# Binding an exposed strand on a DUF465 protein

How does a small protein grip a surface that mixes backbone hydrogen-bonding groups, hydrophobic side chains and charges? Burying a polar group costs it contact with water, so a binder must match chemistry as well as shape. That is the problem posed by the strands and neighbouring helices of this DUF465 domain-containing protein from Caulobacterales.

Target sequence: MDKAELNRVVERHKAEHEALNERLEALRSGKLHVGSRADDGSVQDETHVHISELERLKQWLAENVARYEALLGA

Starting minibinder, 89 residues: SEEAYREAAEAGEELKKILERDFGLKVKEITFFLVAPKNGRNVIGIIAILEDGRRLVAVMVGDTLQSVKILKPSEDPYAVALEFLKQVR

Backbone model:
């Protein structure tokens, strides 16, 4: 992967990381809840599961950015 | 809350009826309900898969369909749903 491609990947990761901040804020503040239909037909709250999943993705994006930026400076 | 999710389930059933009756579309599965409390009411975002495999985003308030879109393959259902939810007053 050349440096131009690596820079594009980094910028995409940063944009995704920023978009996740807005979604996490809505979920944590109670402005947005997420649910899914269980087998019995009821809708079950999954907001906390989604928060946890997005926190992991956000961390993964940040770690990748740090790794790729180190490669760019090498 | 349990009441908000009961409203979401009812909105999902009404959406299916509206889609079949007025649009000729059959829903295979509702994958997620997004509940946004606004001005003393719940605005319900629905992300669904149609029987023909296309994805759909809709927003319901009570029994009223506020917006609906059959998604292009490149579109993120959550981004579309959040935008529609912001548009409801």
């Amino acid at each position: 992967m050349d440096k131009a491609e690596l820079n594009r990947v980094v910028e995409r990761h940063k944009a995704e990381h920023e978009a996740l901040n807005e979604r996490l804020e809505a979920l944590r503040s109670g402005k947005l809840h997420v649910g899914s239909r269980a087998d019995d037909g009821s809708v079950q709250d999954e907001t906390h599961v989604h928060i946890s999943e997005l926190e992991r993705l956000k961390q993964w994006l940040a770690e990748n950015v740090a790794r790729y930026e180190a490669l760019l400076g090498a | 809350s349990e009441e908000a999710y009961r409203e979401a389930a009812e909105a999902g059933e009404e959406l299916k009826k509206i889609l079949e009756r007025d649009f000729g579309l059959k829903v295979k599965e509702i994958t997620f309900f997004l509940v946004a409390p606004k001005n003393g009411r719940n605005v319900i975002g629905i992300i669904a898969i149609l029987e023909d495999g296309r994805r759909l985003v809709a927003v319901m308030v009570g029994d009223t369909l506020q917006s609906v879109k059959i998604l292009k393959p490149s579109e993120d259902p959550y981004a579309v749903a959040l935008e529609f939810l912001k548009q409801v007053r």

Every structure and change in binding here is a computed prediction, unconfirmed by measurement. Each candidate alters the working design, the best binder so far. Residues belong to the binder unless assigned to the target.

## Candidate 1

Does changing isoleucine 30 to phenylalanine and valine 35 to alanine weaken or strengthen binding?

Prediction: It weakens binding. Loop residue Ile30 originally grazes target Arg37, while Val35, in the first strand, shares a backbone hydrogen bond with target His33. The variant cannot be placed reliably, and neither substitution can be blamed alone.

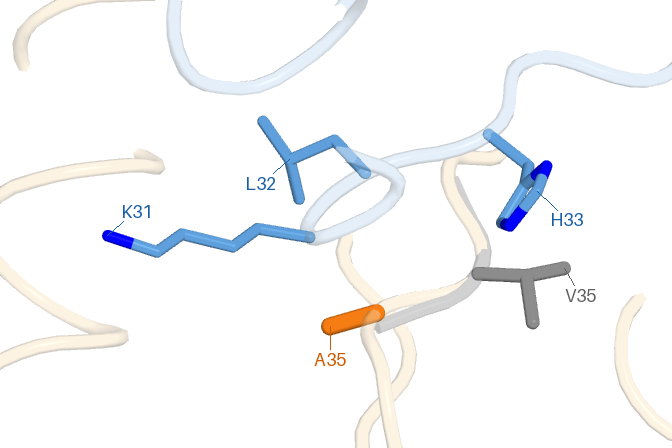
Valine 35 to alanine, with the old side chain gray, the new one orange, and target Lys31, Leu32 and His33 blue. Dashes in these pictures mark polar contacts in a single prediction; the discussion ignores those that don't recur across predictions.

## Candidate 2

Could changing phenylalanine 33 to threonine and tyrosine 78 to leucine cost the binder some grip?

Prediction: Yes, the grip loosens greatly. In the first strand, Phe33 rests against target Gly35, Arg37 and Val43; in the second helix, Tyr78 meets target Arg23. Losing both rings may leave less surface buried, though the new arrangement is uncertain.

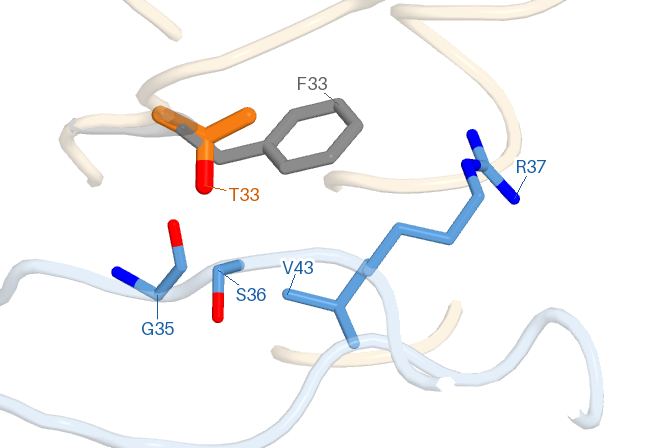
Phenylalanine 33 to threonine, overlaid on the earlier pose, near target Gly35, Arg37 and Val43.

## Candidate 3

If the working design changes leucine 34 to isoleucine, which way would binding move?

Prediction: Downward, most likely. Leu34, in the first strand, lies against target Val34. Isoleucine branches closer to the backbone and may fit less comfortably, but no dependable structure shows this.

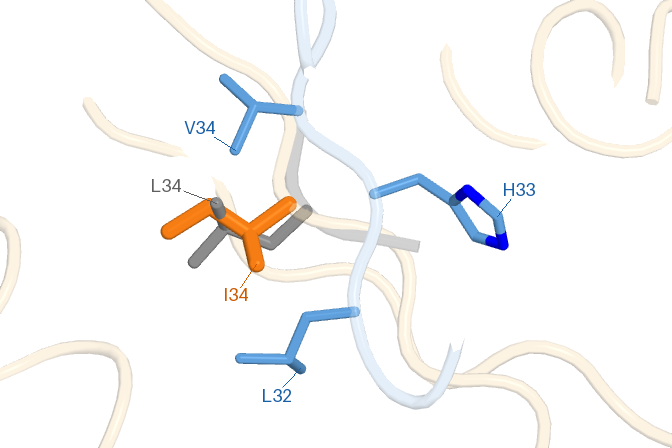
Leucine 34 to isoleucine beside target Leu32, His33 and Val34.

## Candidate 4

Would changing alanine 9 to tyrosine and threonine 31 to serine strengthen the grip?

Prediction: No, it weakens the grip. Ala9, in the first helix, brushes target Arg37 and Val43, and loop residue Thr31 skims target Gly35 and Ser36. These faint contacts do not explain the loss, and the variant's placement is unresolved.

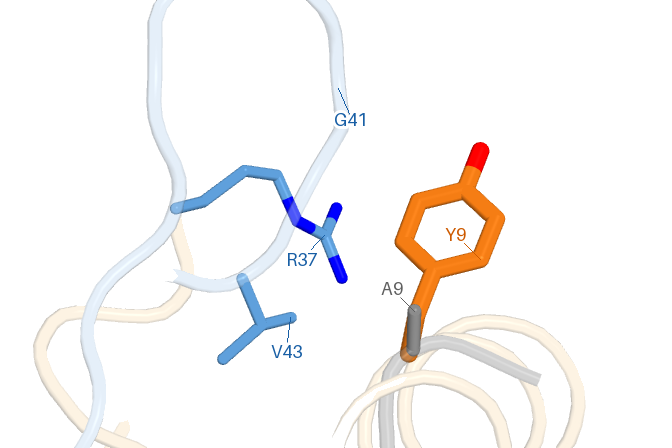
Alanine 9 to tyrosine near target Arg37, Gly41 and Val43.

## Candidate 5

Does changing alanine 36 to aspartate weaken binding?

Prediction: No, binding looks unaffected. Ala36, in the first strand, lightly contacts target Lys31 and Leu32. Aspartate instead forms a salt bridge with target Arg37, with the binder docked differently. The new charge pair brings no net advantage, so alanine stays.

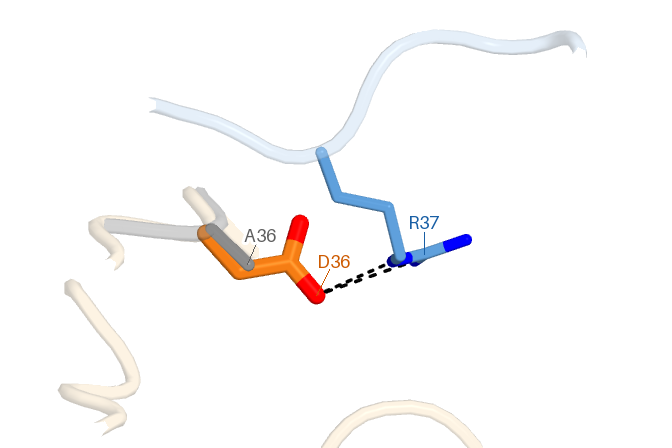
Alanine 36 to aspartate beside target Arg37, with the old binder overlaid on the new pose.

## Candidate 6

Does changing glutamate 13 to tryptophan and valine 35 to alanine weaken or strengthen binding?

Prediction: It weakens binding sharply, leaving no trustworthy docking. Tryptophan cannot reproduce the salt bridge from Glu13, in the first helix, to target Arg37. Alanine favors strands less than valine and might unsettle the pairing with target His33. Either could contribute.

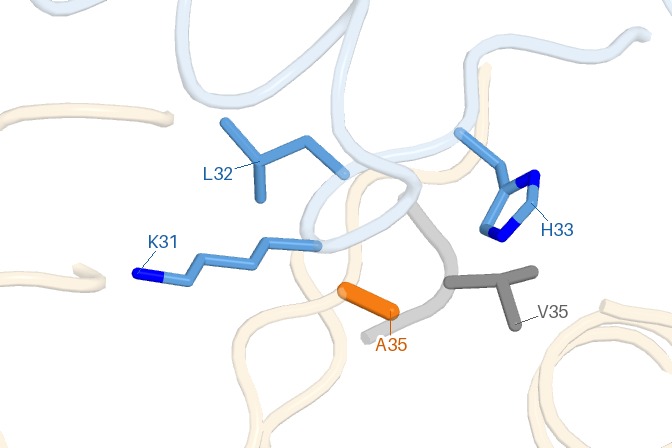
Valine 35 to alanine near target Lys31, Leu32 and His33.

## Candidate 7

Could changing phenylalanine 32 to leucine and leucine 85 to alanine cost some grip?

Prediction: No, the grip stays about as before. At strand position 32, leucine keeps contact with target His50 but loses target Val34. In the second helix, Ala85 gives up a marginal contact with target Leu32. The smaller pair seems tolerated but is not carried forward.

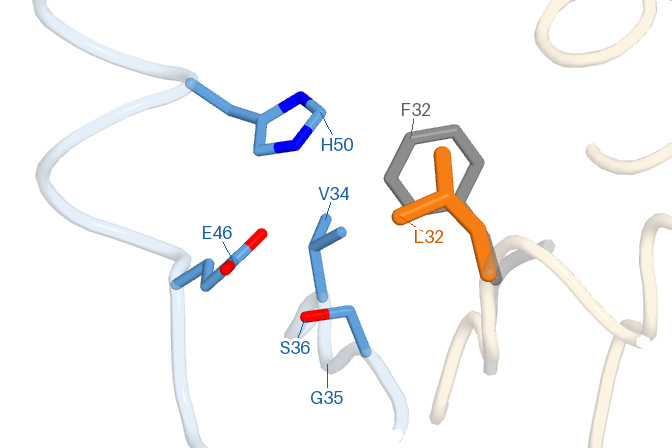
Phenylalanine 32 to leucine near target Val34 and His50.

## Candidate 8

If the working design changes only phenylalanine 33 to threonine, where would binding go?

Prediction: Far downward, most likely. This substitution from candidate 2 is damaging even with Tyr78 intact. No clear binding mode emerges, but threonine is probably too small and polar to replace the ring against target Gly35, Arg37 and Val43.

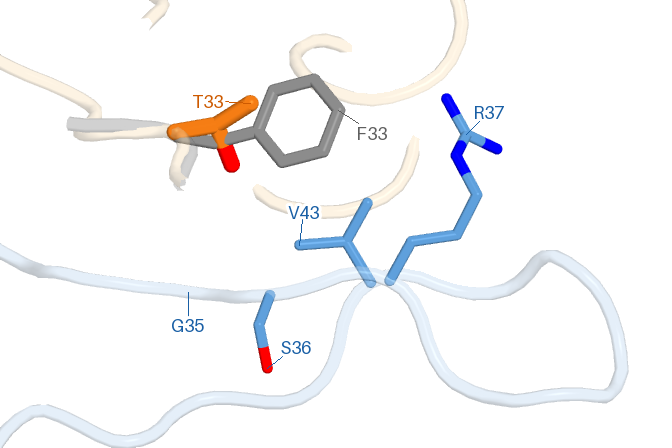
Phenylalanine 33 to threonine, superimposed on the earlier pose, beside target Gly35, Arg37 and Val43.

## Candidate 9

Would changing threonine 31 to phenylalanine and phenylalanine 32 to valine strengthen the grip?

Prediction: No, it weakens the grip severely. The ring contacting target Val34 and His50 disappears, while another appears in the loop near target Gly35 and Ser36. Lost packing and crowding are both plausible; the variant's geometry is too uncertain to decide.

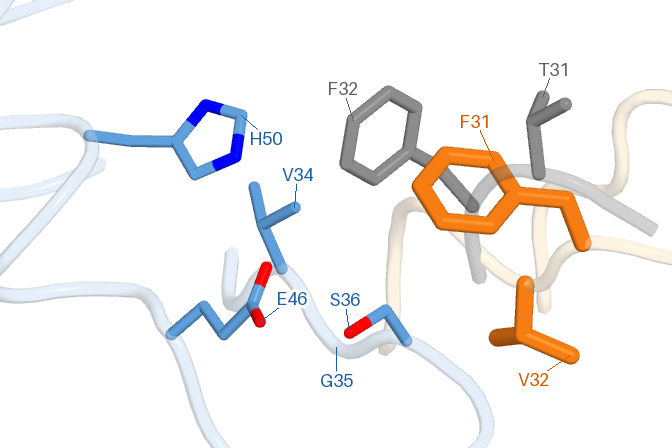
Threonine 31 to phenylalanine and phenylalanine 32 to valine, overlaid on the earlier pose, near target Val34, Ser36 and His50.

## Candidate 10

Does changing glutamate 13 to valine and threonine 31 to histidine weaken binding?

Prediction: Yes, it does. Valine removes the charge that pairs with target Arg37, and histidine adds bulk near target Ser36. As in candidate 6, the salt bridge may matter, but its loss is not isolated and the new contacts are unknown.

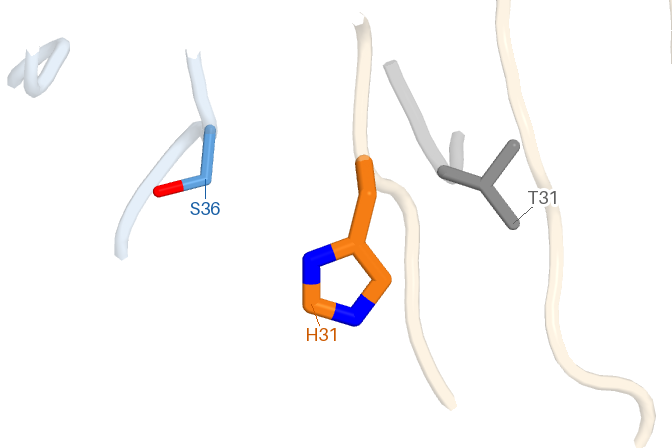
Threonine 31 to histidine beside target Ser36.

## Candidate 11

Does changing tyrosine 5 to glutamine weaken or strengthen binding?

Prediction: It weakens binding. Tyr5, in the first helix, covers target Val34, Gly35, Val43 and Asp45, hydrogen bonding to that aspartate and the target's Val34 backbone. Glutamine can form hydrogen bonds too, so the missing aromatic face may be the problem, although the complex is poorly defined.

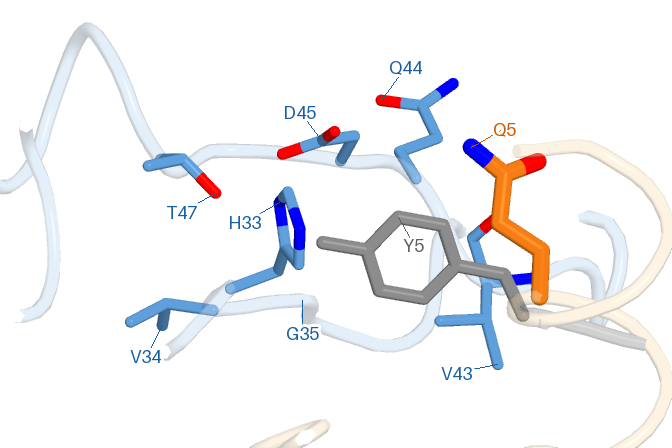
Tyrosine 5 to glutamine near target Val34, Gly35, Val43 and Asp45.

## Candidate 12

Could changing only alanine 9 to tyrosine cost some grip?

Prediction: Yes, the grip loosens, even without the serine of candidate 4. The space beside target Arg37 and Val43 may admit a methyl group more easily than a ring, though no reliable structure confirms crowding.

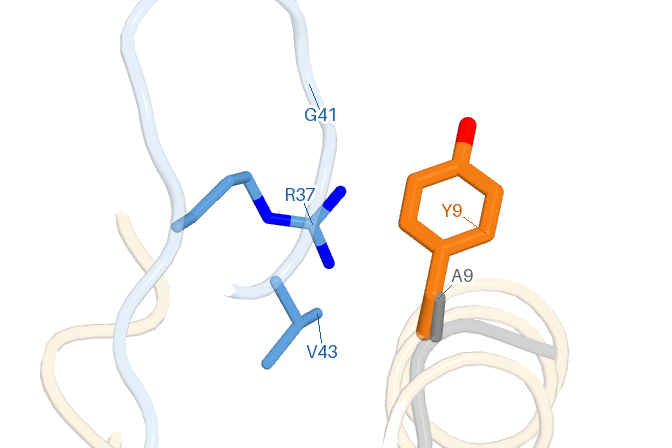
Alanine 9 to tyrosine beside target Arg37, Gly41 and Val43.

## Candidate 13

If the working design changes tyrosine 5 to tryptophan, which way would binding move?

Prediction: Strongly upward, most likely. Trp5 keeps tyrosine's packing partners and adds target His33, while tyrosine's hydrogen bonds are lost. Together with the glutamine result, this suggests that aromatic area matters most here. Elsewhere, Phe32 reaches target Ser36, Tyr78 hydrogen bonds to target His50, and Leu82 shifts from target Leu32 to target Arg23. This becomes the working design.

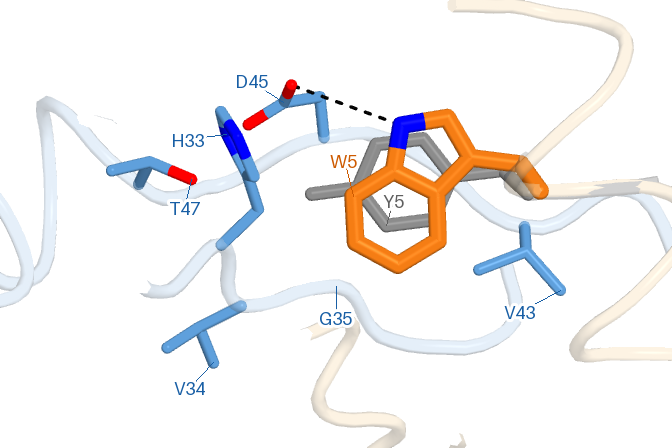
Tyrosine 5 to tryptophan near target His33, Val34, Val43 and Asp45.

## Candidate 14

Would changing phenylalanine 33 to alanine strengthen the grip?

Prediction: No, it weakens the grip greatly. The backbone hydrogen bond with target Gly35 survives, but packing against target Gly35, Arg37 and Val43 vanishes. Phe32 also loses target Val34, and Lys16 approaches the similarly positive target Arg37, although Leu34 gains target Leu32. Backbone pairing apparently needs the ring's support.

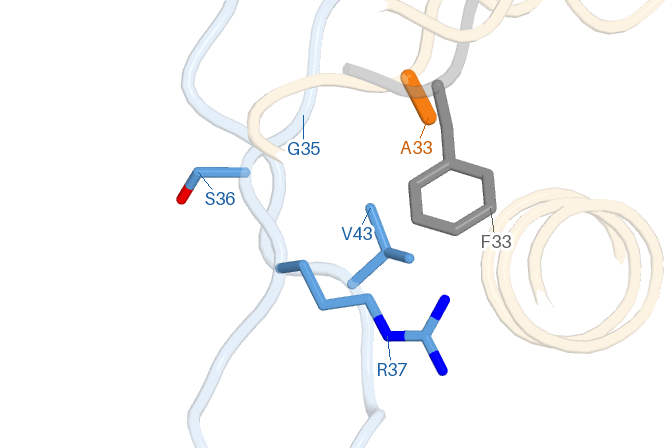
Phenylalanine 33 to alanine near target Gly35, Arg37 and Val43.

## Candidate 15

Does changing leucine 82 to tyrosine and leucine 85 to isoleucine weaken binding?

Prediction: No, it strengthens it. In the second helix, Leu82 meets only target Arg23, whereas Tyr82 spans target Glu22, Arg23, Ala26 and Leu32. Position 85 still just grazes target Leu32. The wider coverage may help, but the substitutions are not tested separately.

Thr31 gains a backbone hydrogen bond with target Arg37, and Leu34 meets target Leu32. In exchange, Phe32 leaves target Val34 and His50, Phe33 loses its packing against target Gly35, and Glu83 nears the similarly negative target Glu22. Both substitutions are kept.

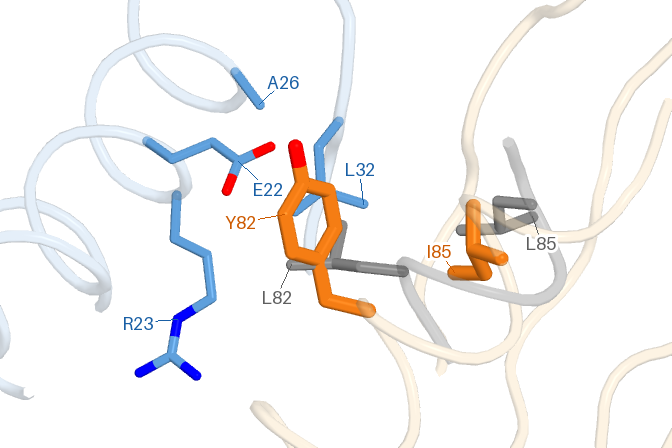
Leucine 82 to tyrosine and leucine 85 to isoleucine near target Glu22, Arg23, Ala26 and Leu32.

## Candidate 16

Does changing isoleucine 44 to phenylalanine weaken or strengthen binding?

Prediction: Neither; it holds steady. This second-strand position makes no lasting target contact with either side chain, which probably explains the indifference. Isoleucine stays.

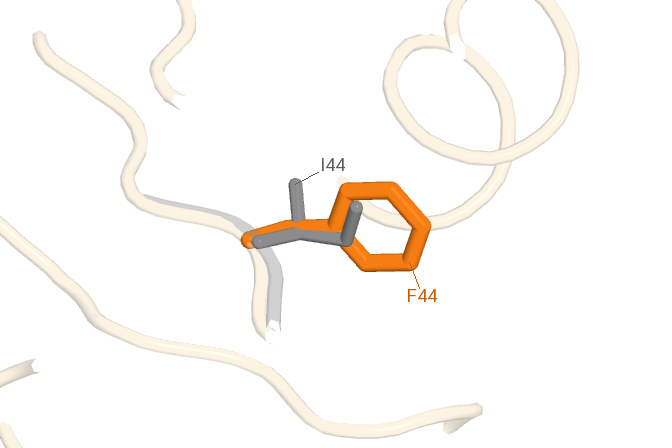
Isoleucine 44 to phenylalanine, with no target residue close enough to show.

## Candidate 17

Could changing threonine 31 to proline and lysine 86 to glutamine cost some grip?

Prediction: No, the grip tightens. Pro31 keeps the backbone hydrogen bond with target Arg37, which its carbonyl can still accept, and may stiffen the loop. Gln86, in the second helix, gives up lysine's salt bridge and most contact with target Glu22, but Glu83 no longer sits near that negative charge. Ile30 gains a backbone hydrogen bond to target Arg37, and Leu34 contacts target Val34. Both substitutions are kept, their separate contributions unknown.

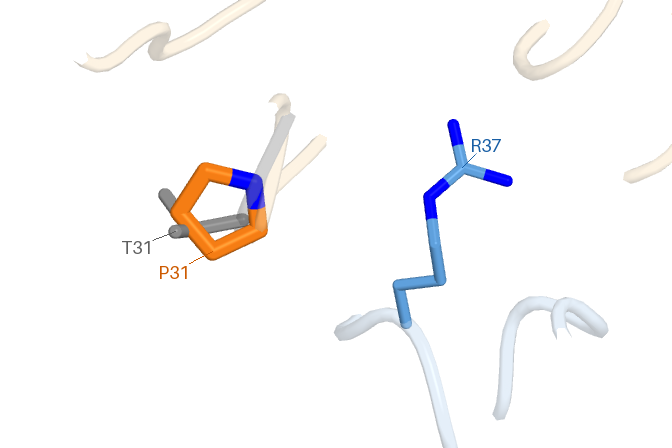
Threonine 31 to proline beside target Arg37.

## What does this target want from a binder?

Candidate 17 is the best overall and is predicted to bind far better than the start. It carries Trp5, Pro31, Tyr82, Ile85 and Gln86.

Final sequence: SEEAWREAAEAGEELKKILERDFGLKVKEIPFFLVAPKNGRNVIGIIAILEDGRRLVAVMVGDTLQSVKILKPSEDPYAVAYEFIQQVR

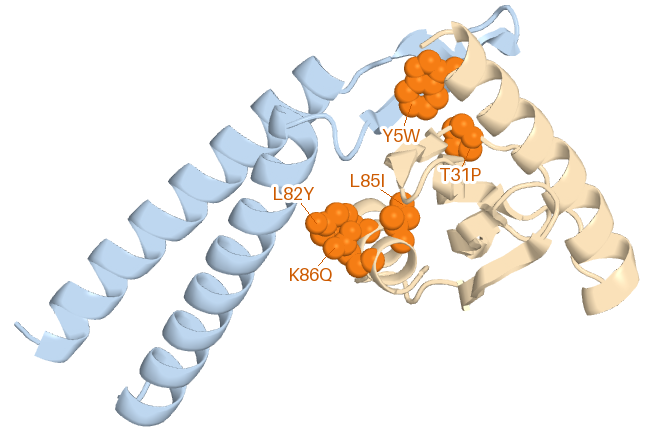
The final complex, with the target pale blue, the binder pale orange and side chains that differ from the start as orange spheres.

The predictions favor a backbone that pairs with the target's strand, joining binder positions 31, 33 and 35 to target Arg37, Gly35 and His33 respectively. Aromatic packing around this pairing has the clearest support: tryptophan at 5 and phenylalanine at 33, both against target Val43. Leucine is preferred over isoleucine at 34, beside target Leu32 and Val34. Tyrosine at 82, against the target's helix, and proline at 31 are also favored, though each only as part of a pair.

The predictions argue against shrinking 33, removing the ring at 5 or placing tyrosine at 9. With less certainty, they favor keeping glutamate at 13 and valine at 35, and avoiding aromatic bulk at 31. Adding a charge at 36 or a ring at 44 offers no expected gain.